Interviewer: This site mixes charged side chains with exposed hydrophobic ones, mostly on helices. How does a binder cover the greasy parts while satisfying the charges? The target is a DUF3263 domain-containing protein from Williamsia, possibly one domain of it, and the binder is a 118-residue nanobody.

Target sequence: MATSDTSAPVVSAAAVLAFGRRWSAYGGGPAEDIMVEFGWTSDRFFTELLQLLSTHPPGDLPAPVVASMIEVCRRRIWMGQ

Starting nanobody: QVQLVETGGGLVQAGGSLRLSCATSGFTSTKYRIGWYRQAPGKERELVASIVLGVFTMYADSVKGRFTISRDNAKNTISLEMNSLKPDDTAVYYCNIRDLSTGEVDNWGQGTQVTVSS

Predicted starting complex, target first:
Amino acid sequence: MATSDTSAPVVSAAAVLAFGRRWSAYGGGPAEDIMVEFGWTSDRFFTELLQLLSTHPPGDLPAPVVASMIEVCRRRIWMGQ
Amino acid sequence: QVQLVETGGGLVQAGGSLRLSCATSGFTSTKYRIGWYRQAPGKERELVASIVLGVFTMYADSVKGRFTISRDNAKNTISLEMNSLKPDDTAVYYCNIRDLSTGEVDNWGQGTQVTVSS
């Protein structure tokens, strides 16, 4: 499949996971950084990350790390930030 | 436009139970957070329970183990089952929706009064 490129910014599951892993210990990351990197509001990002971790958790993450990342998502969605 | 109506409040003795309901007229998306909030006189409104994406529940520490939020798909309602009620639970209870794609929230309704006598 040679046609996966697009002219618009591409948000991949890997990029979402990498940001989530990078910021998990720090409360999930600043909304401003999320907007710069993804073009998303904080609510959008943590919803996407929560669904990804809940349905297709990456196999290289230990279960406690996945659970911790899920908890960060739930807190950011809970707080509305 | 989503419209929320809270019902099920009342007067109950400490240790008793109540079940609140939030009718979610016009609610069809799965990308919402629905929360139950409460406000006691002279206090700020606080979130006590939420259900996210229809499945992920979270609770304030003060109500964990006593309150259960649930969704009834057949009736388009979100319920808050409150057990082991304490006088400190006395408040007006509200439900509210946050759109997780936009971050927008609905206007607050009138709420339903819960009064727990000692």

Designer: Structures and effects here all come from computation, with no experiment behind them. Numbering runs sequentially along each chain, without an antibody scheme. Initially, the nanobody's CDR2 covers the target's Leu50, Ile77 and Trp78, while its Lys31 and Arg98 pair with the target's Glu48 and Asp43, respectively.

Interviewer: Taking that design as the baseline, what does p.Leu53Pro do in CDR2?

Designer: It is predicted to diminish binding sharply. Leu53 rests against the target's Thr47 and Gln51, whereas the proline candidate has no reliable pose. Proline may both remove that packing and strain the loop.

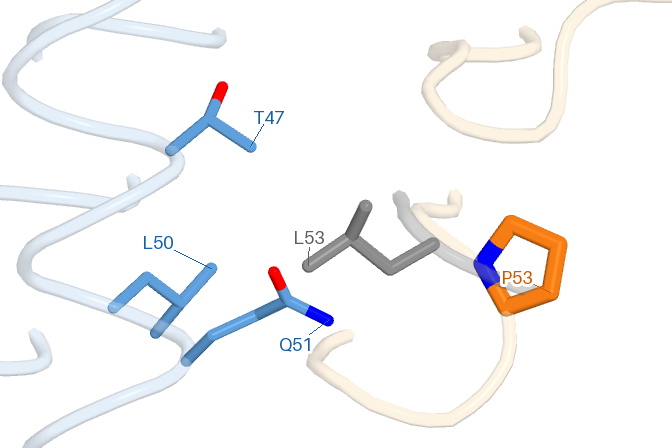
The p.Leu53Pro substitution overlaid on the earlier pose near Thr47, Leu50 and Gln51, with old side chains gray, new ones orange and target residues blue. Throughout, dashed lines are the polar contacts of just the one model drawn; some don't hold up in repeat predictions, and the text doesn't count them.

Interviewer: And p.Arg33Pro + p.Leu53Ala, in CDR1 and CDR2?

Designer: The pair scores below the baseline, with no dependable pose. Arg33 hydrogen-bonds to the target backbone at Ile77 and Trp78, which proline cannot do, and alanine has less reach than leucine. Either could be responsible.

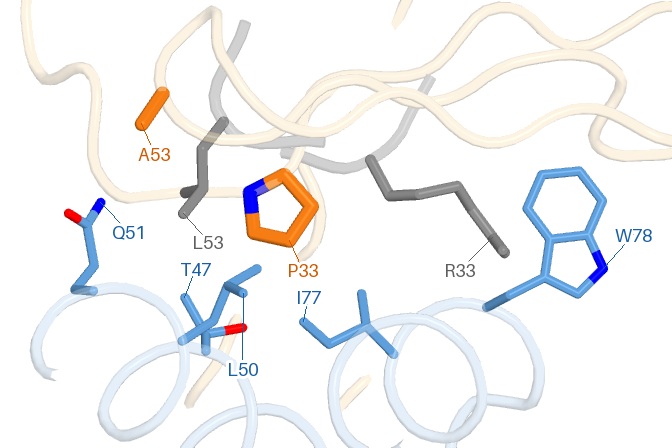
The p.Arg33Pro + p.Leu53Ala substitutions with target Thr47, Gln51, Ile77 and Trp78.

Interviewer: What about p.Asp99Ser in CDR3?

Designer: It scores about level and is not kept. Asp99 has no steady target contact, and serine only grazes the target's Asp43. The binder's Arg98 gains a hydrogen bond to the target's Ile77 backbone, without evident benefit.

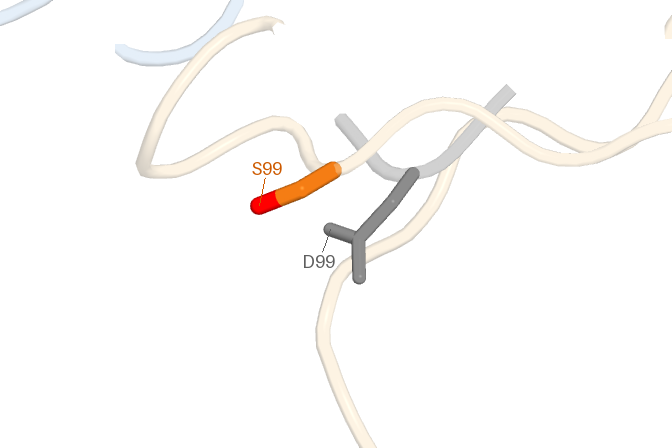
The p.Asp99Ser substitution, with no target residue close enough to draw.

Interviewer: How does p.Met58Tyr + p.Arg98Thr + p.Leu100Asn fare, across CDR2 and CDR3?

Designer: Far below the baseline, and its placement is uncertain. Met58 normally packs against the target's Arg74 and Trp78, Arg98 supplies a salt bridge, and Leu100 lies on the target's Thr47 and Ile77. This candidate cannot separate those disturbances.

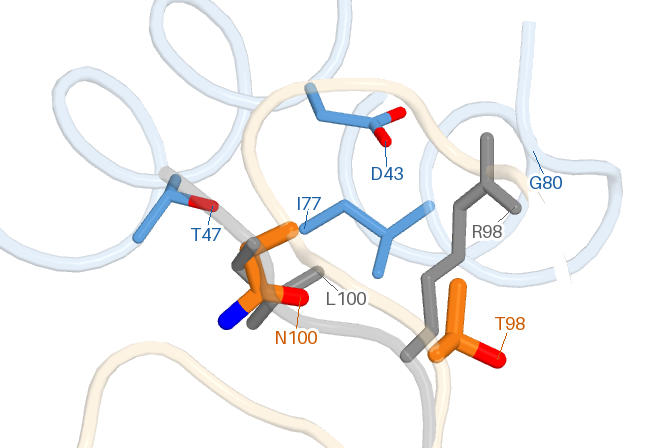
The p.Arg98Thr and p.Leu100Asn substitutions overlaid on the earlier pose near target Asp43, Thr47 and Ile77.

Interviewer: What happens with p.Ser50Arg in CDR2?

Designer: Predicted binding is essentially unchanged, so serine stays. Arginine keeps serine's contact with the target's Trp78 and hydrogen-bonds to the backbone there and at Ile77. Other contacts form too, but the binder's Arg33 and Leu100 each lose a hydrogen bond, so gains and losses may cancel.

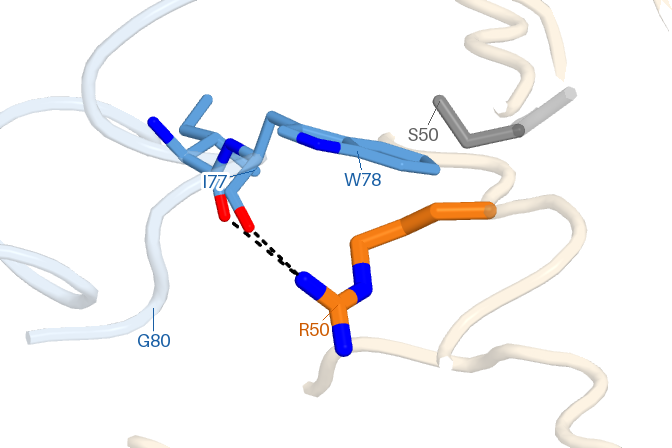
The p.Ser50Arg substitution beside target Ile77, Trp78 and Gly80.

Interviewer: And p.Met58Tyr alone?

Designer: That is predicted to diminish binding greatly, leaving no trustworthy pose. A rigid ring may not fit where flexible methionine lies against the target's Arg74 and Trp78. It could suffice to explain the earlier triple's result, though that does not clear the other substitutions.

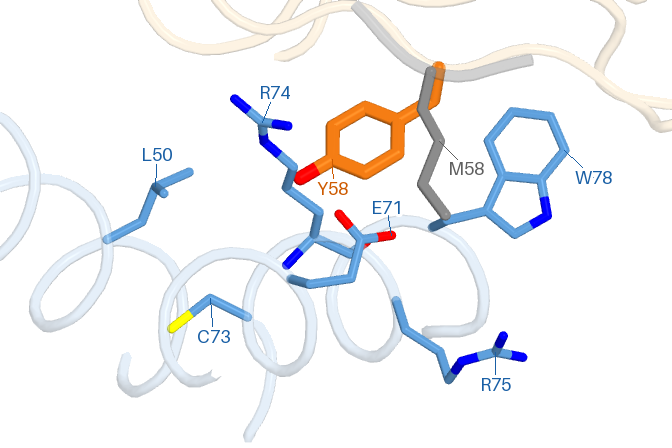
The p.Met58Tyr substitution near target Leu50, Arg74 and Trp78.

Interviewer: What of p.Leu53Ile + p.Arg98Pro + p.Gly103Pro, in CDR2 and CDR3?

Designer: It scores far below the baseline, again without a settled pose. Isoleucine reshapes a packing side chain, Pro98 cannot pair with the target's Asp43, and Pro103 stiffens a glycine position that only brushes that aspartate. Their shares are unknown.

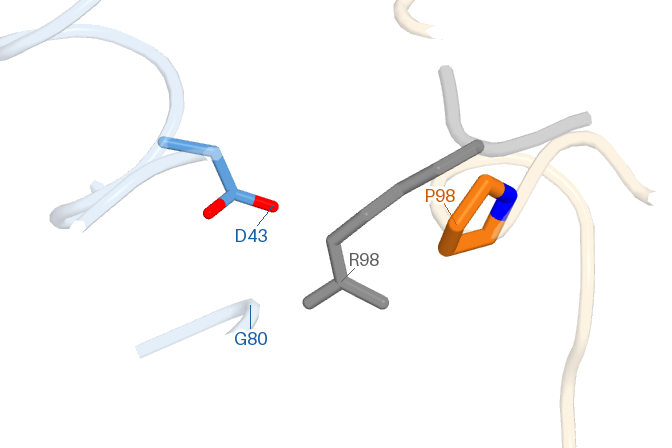
The p.Arg98Pro substitution overlaid on the earlier pose near target Asp43 and Gly80.

Interviewer: How about p.Arg33Lys + p.Arg98Lys, in CDR1 and CDR3?

Designer: Together they are predicted to boost binding, and become the baseline. Both lysines pack against the target's Asp43 and form salt bridges with it, where previously only Arg98 did. Lys33 keeps the hydrogen bond to the target's Ile77 backbone but not to Trp78. Slimmer cations may fit around the aspartate more easily, though neither earns individual credit.

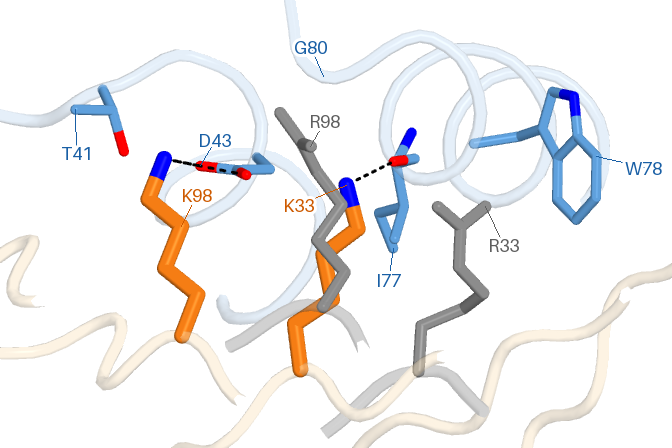
The p.Arg33Lys + p.Arg98Lys substitutions with target Asp43, Ile77 and Trp78.

Interviewer: From there, what does p.Leu53Phe + p.Phe56Val do in CDR2?

Designer: It scores below the lysine baseline. Leu53 spans the target's Thr47, Leu50 and Gln51, but phenylalanine only skims Gln51. Phe56 covers the target's Leu50 and Ser54, while valine reaches just Leu50. Thinner packing at both positions is a plausible cause.

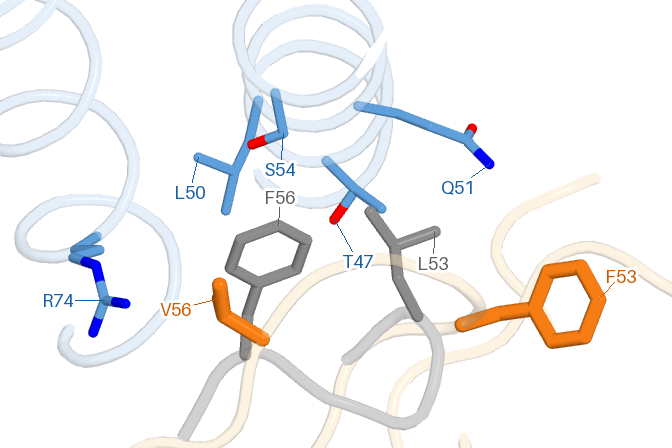
The p.Leu53Phe + p.Phe56Val substitutions with target Thr47, Leu50, Gln51 and Ser54.

Interviewer: And p.Lys31Met + p.Val52Asn + p.Tyr59Phe, in CDR1 and CDR2?

Designer: The combination is predicted to diminish binding. Met31 touches the target's Glu48 but loses lysine's salt bridge there and its hydrogen bond to Gln51. Asn52 trades valine's packing on the target's Thr47 and Ile77 for a hydrogen bond to Thr47. Either loss may matter, while position 59 stays at the fringe of the target's Trp78.

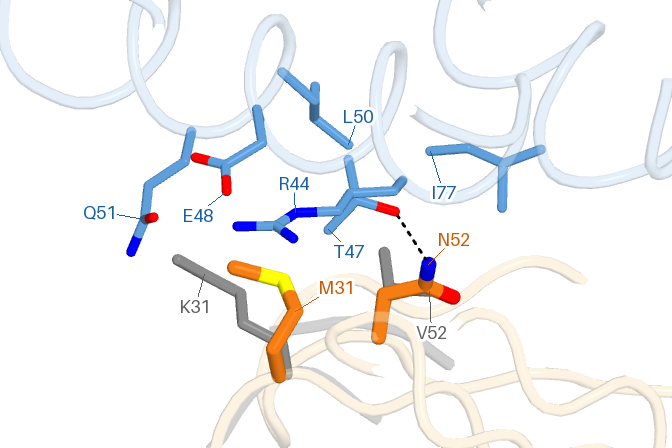
The p.Lys31Met and p.Val52Asn substitutions with target Thr47, Glu48, Gln51 and Ile77.

Interviewer: What about p.Phe56Leu by itself?

Designer: It scores below the baseline. Leucine retains the target's Leu50 but loses Ser54, and the binder's Lys33 stops packing on the target's Asp43. Hydrophobicity alone seems insufficient, and the ring's breadth probably matters.

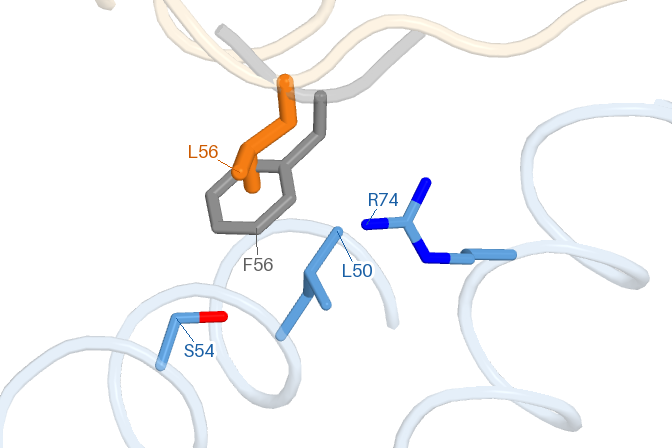
The p.Phe56Leu substitution near target Leu50, Ser54 and Arg74.

Interviewer: How does p.Lys31Gly + p.Phe56His + p.Tyr59Phe compare?

Designer: It also scores below the baseline. Gly31 gives up lysine's bonds to the target's Glu48 and Gln51, and the smaller, more polar His56 contacts the target's Leu50 but not Ser54. Position 59 remains peripheral. This fits a preference for Lys31 and Phe56 without isolating either.

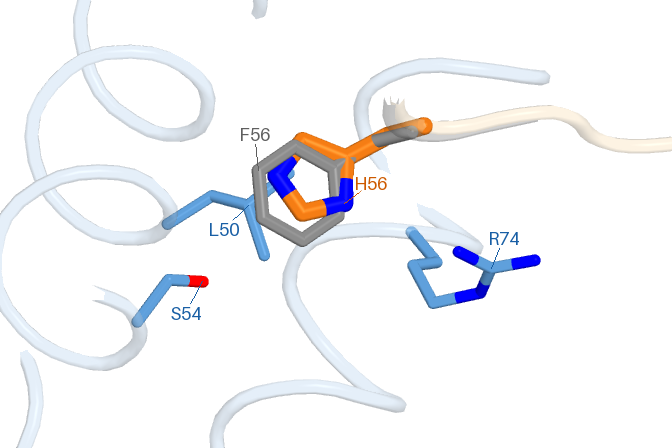
The p.Phe56His substitution near target Leu50, Ser54 and Arg74.

Interviewer: What comes of p.Leu100Phe + p.Thr102Gly + p.Val105Ser in CDR3?

Designer: This candidate scores above the baseline and replaces it. Phe100 keeps leucine's packing on the target's Asp43, Arg44 and Thr47 and adds a hydrogen bond from its backbone to Arg44. Gly102 bonds to that arginine through its backbone too, where threonine had no steady contact. Position 105 stays off the target. The new bonds may outweigh losses that include Lys98's salt bridge, but credit belongs to the set.

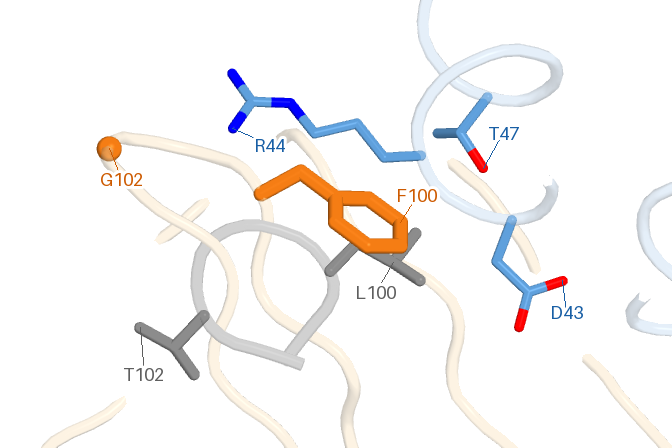
The p.Leu100Phe and p.Thr102Gly substitutions with target Asp43, Arg44 and Thr47.

Interviewer: And p.Met58Val on that background?

Designer: It is predicted to diminish binding severely. Methionine here reaches the target's Arg74, Ile77 and Trp78, while valine touches only Trp78, and the binder's Ser50 loses its own contact with that tryptophan. The short, branched side chain apparently cannot span the patch.

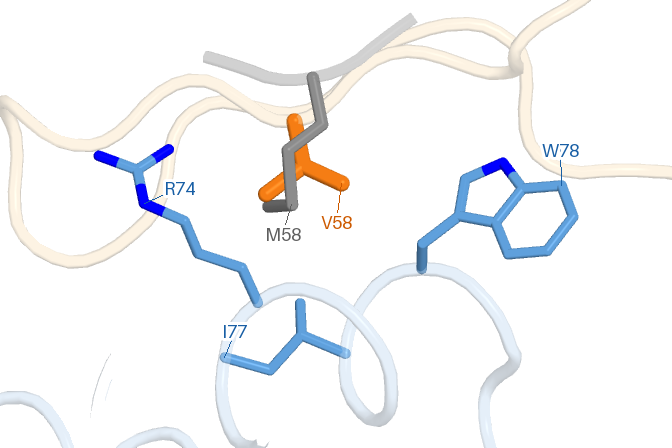
The p.Met58Val substitution with target Arg74, Ile77 and Trp78.

Interviewer: What does p.Val55Asp do in CDR2?

Designer: It is predicted to boost binding and is carried forward. Neither valine nor aspartate makes steady contact with the target, so the contacts do not explain the gain.

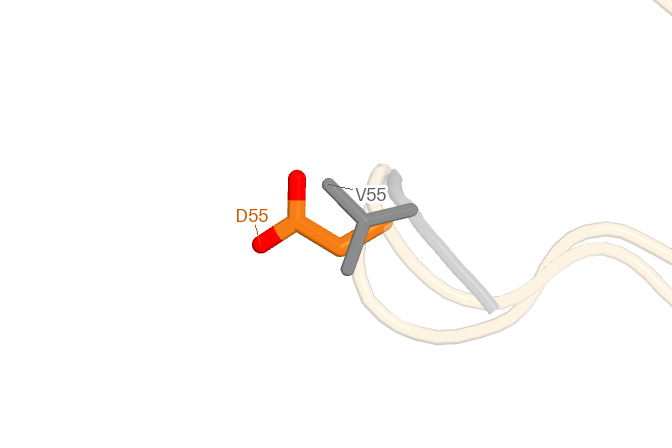
The p.Val55Asp substitution, with no target residue near enough to draw.

Interviewer: And p.Val52Ile, in the same loop?

Designer: It scores below the new baseline. Isoleucine keeps valine's contact with the target's Ile77 and adds Leu50, so extra contact is no guarantee of improvement. Crowding is possible, but the contacts do not establish it.

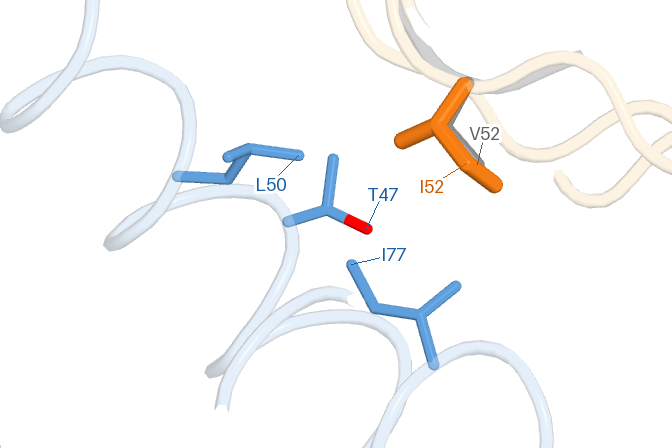
The p.Val52Ile substitution with target Thr47, Leu50 and Ile77.

Interviewer: What about p.Met58Trp?

Designer: It scores far below the baseline and yields no credible pose. The bulky indole presumably cannot follow methionine's path along the target's Arg74 and Trp78. With tyrosine and valine also disfavored, both length and flexibility appear to count.

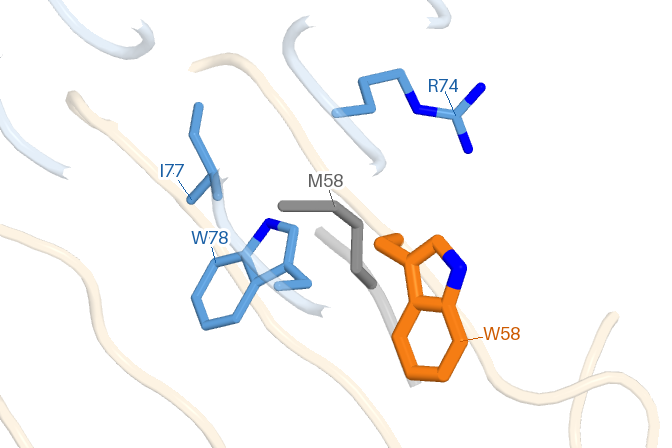
The p.Met58Trp substitution near target Arg74, Ile77 and Trp78.

Interviewer: Which design comes out best overall?

Designer: The one carrying p.Arg33Lys + p.Val55Asp + p.Arg98Lys + p.Leu100Phe + p.Thr102Gly + p.Val105Ser. It scores far above the start, and its interface is predicted with confidence.

Final nanobody: QVQLVETGGGLVQAGGSLRLSCATSGFTSTKYKIGWYRQAPGKERELVASIVLGDFTMYADSVKGRFTISRDNAKNTISLEMNSLKPDDTAVYYCNIKDFSGGESDNWGQGTQVTVSS

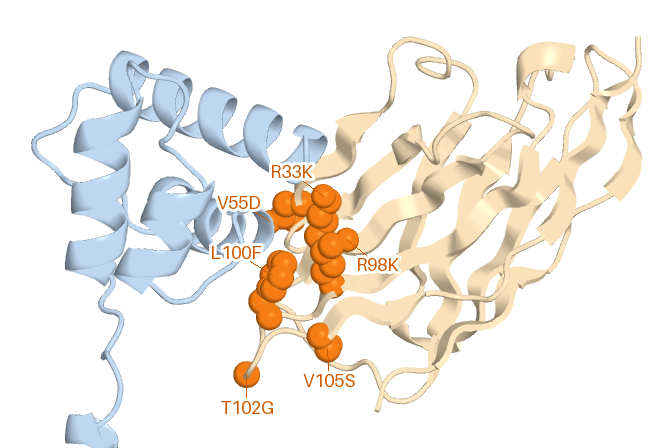
The final complex, with the target pale blue, the binder pale orange and side chains that differ from the start as orange spheres.

Interviewer: So what does this target want from a binder?

Designer: The predictions favor closely fitted hydrophobic side chains in CDR2: flexible Met58 against the target's Arg74 and Trp78, small Val52 on its Ile77, Leu53 across its Thr47, Leu50 and Gln51, and broad Phe56 over its Leu50 and Ser54. The binder's framework Leu47 and Ala60 also help cover that tryptophan.

For the charges, they favor Lys31 facing the target's Glu48, and Lys33 with Lys98 beside its Asp43. In CDR3, Phe100 and Gly102, introduced together with Ser105, offer backbone hydrogen bonds to the target's Arg44. Asp55 is favored for unexplained reasons.

They argue against rings or valine at binder position 58, proline at 53, isoleucine at 52 and smaller side chains at 56, and, less certainly, against removing the positive charges.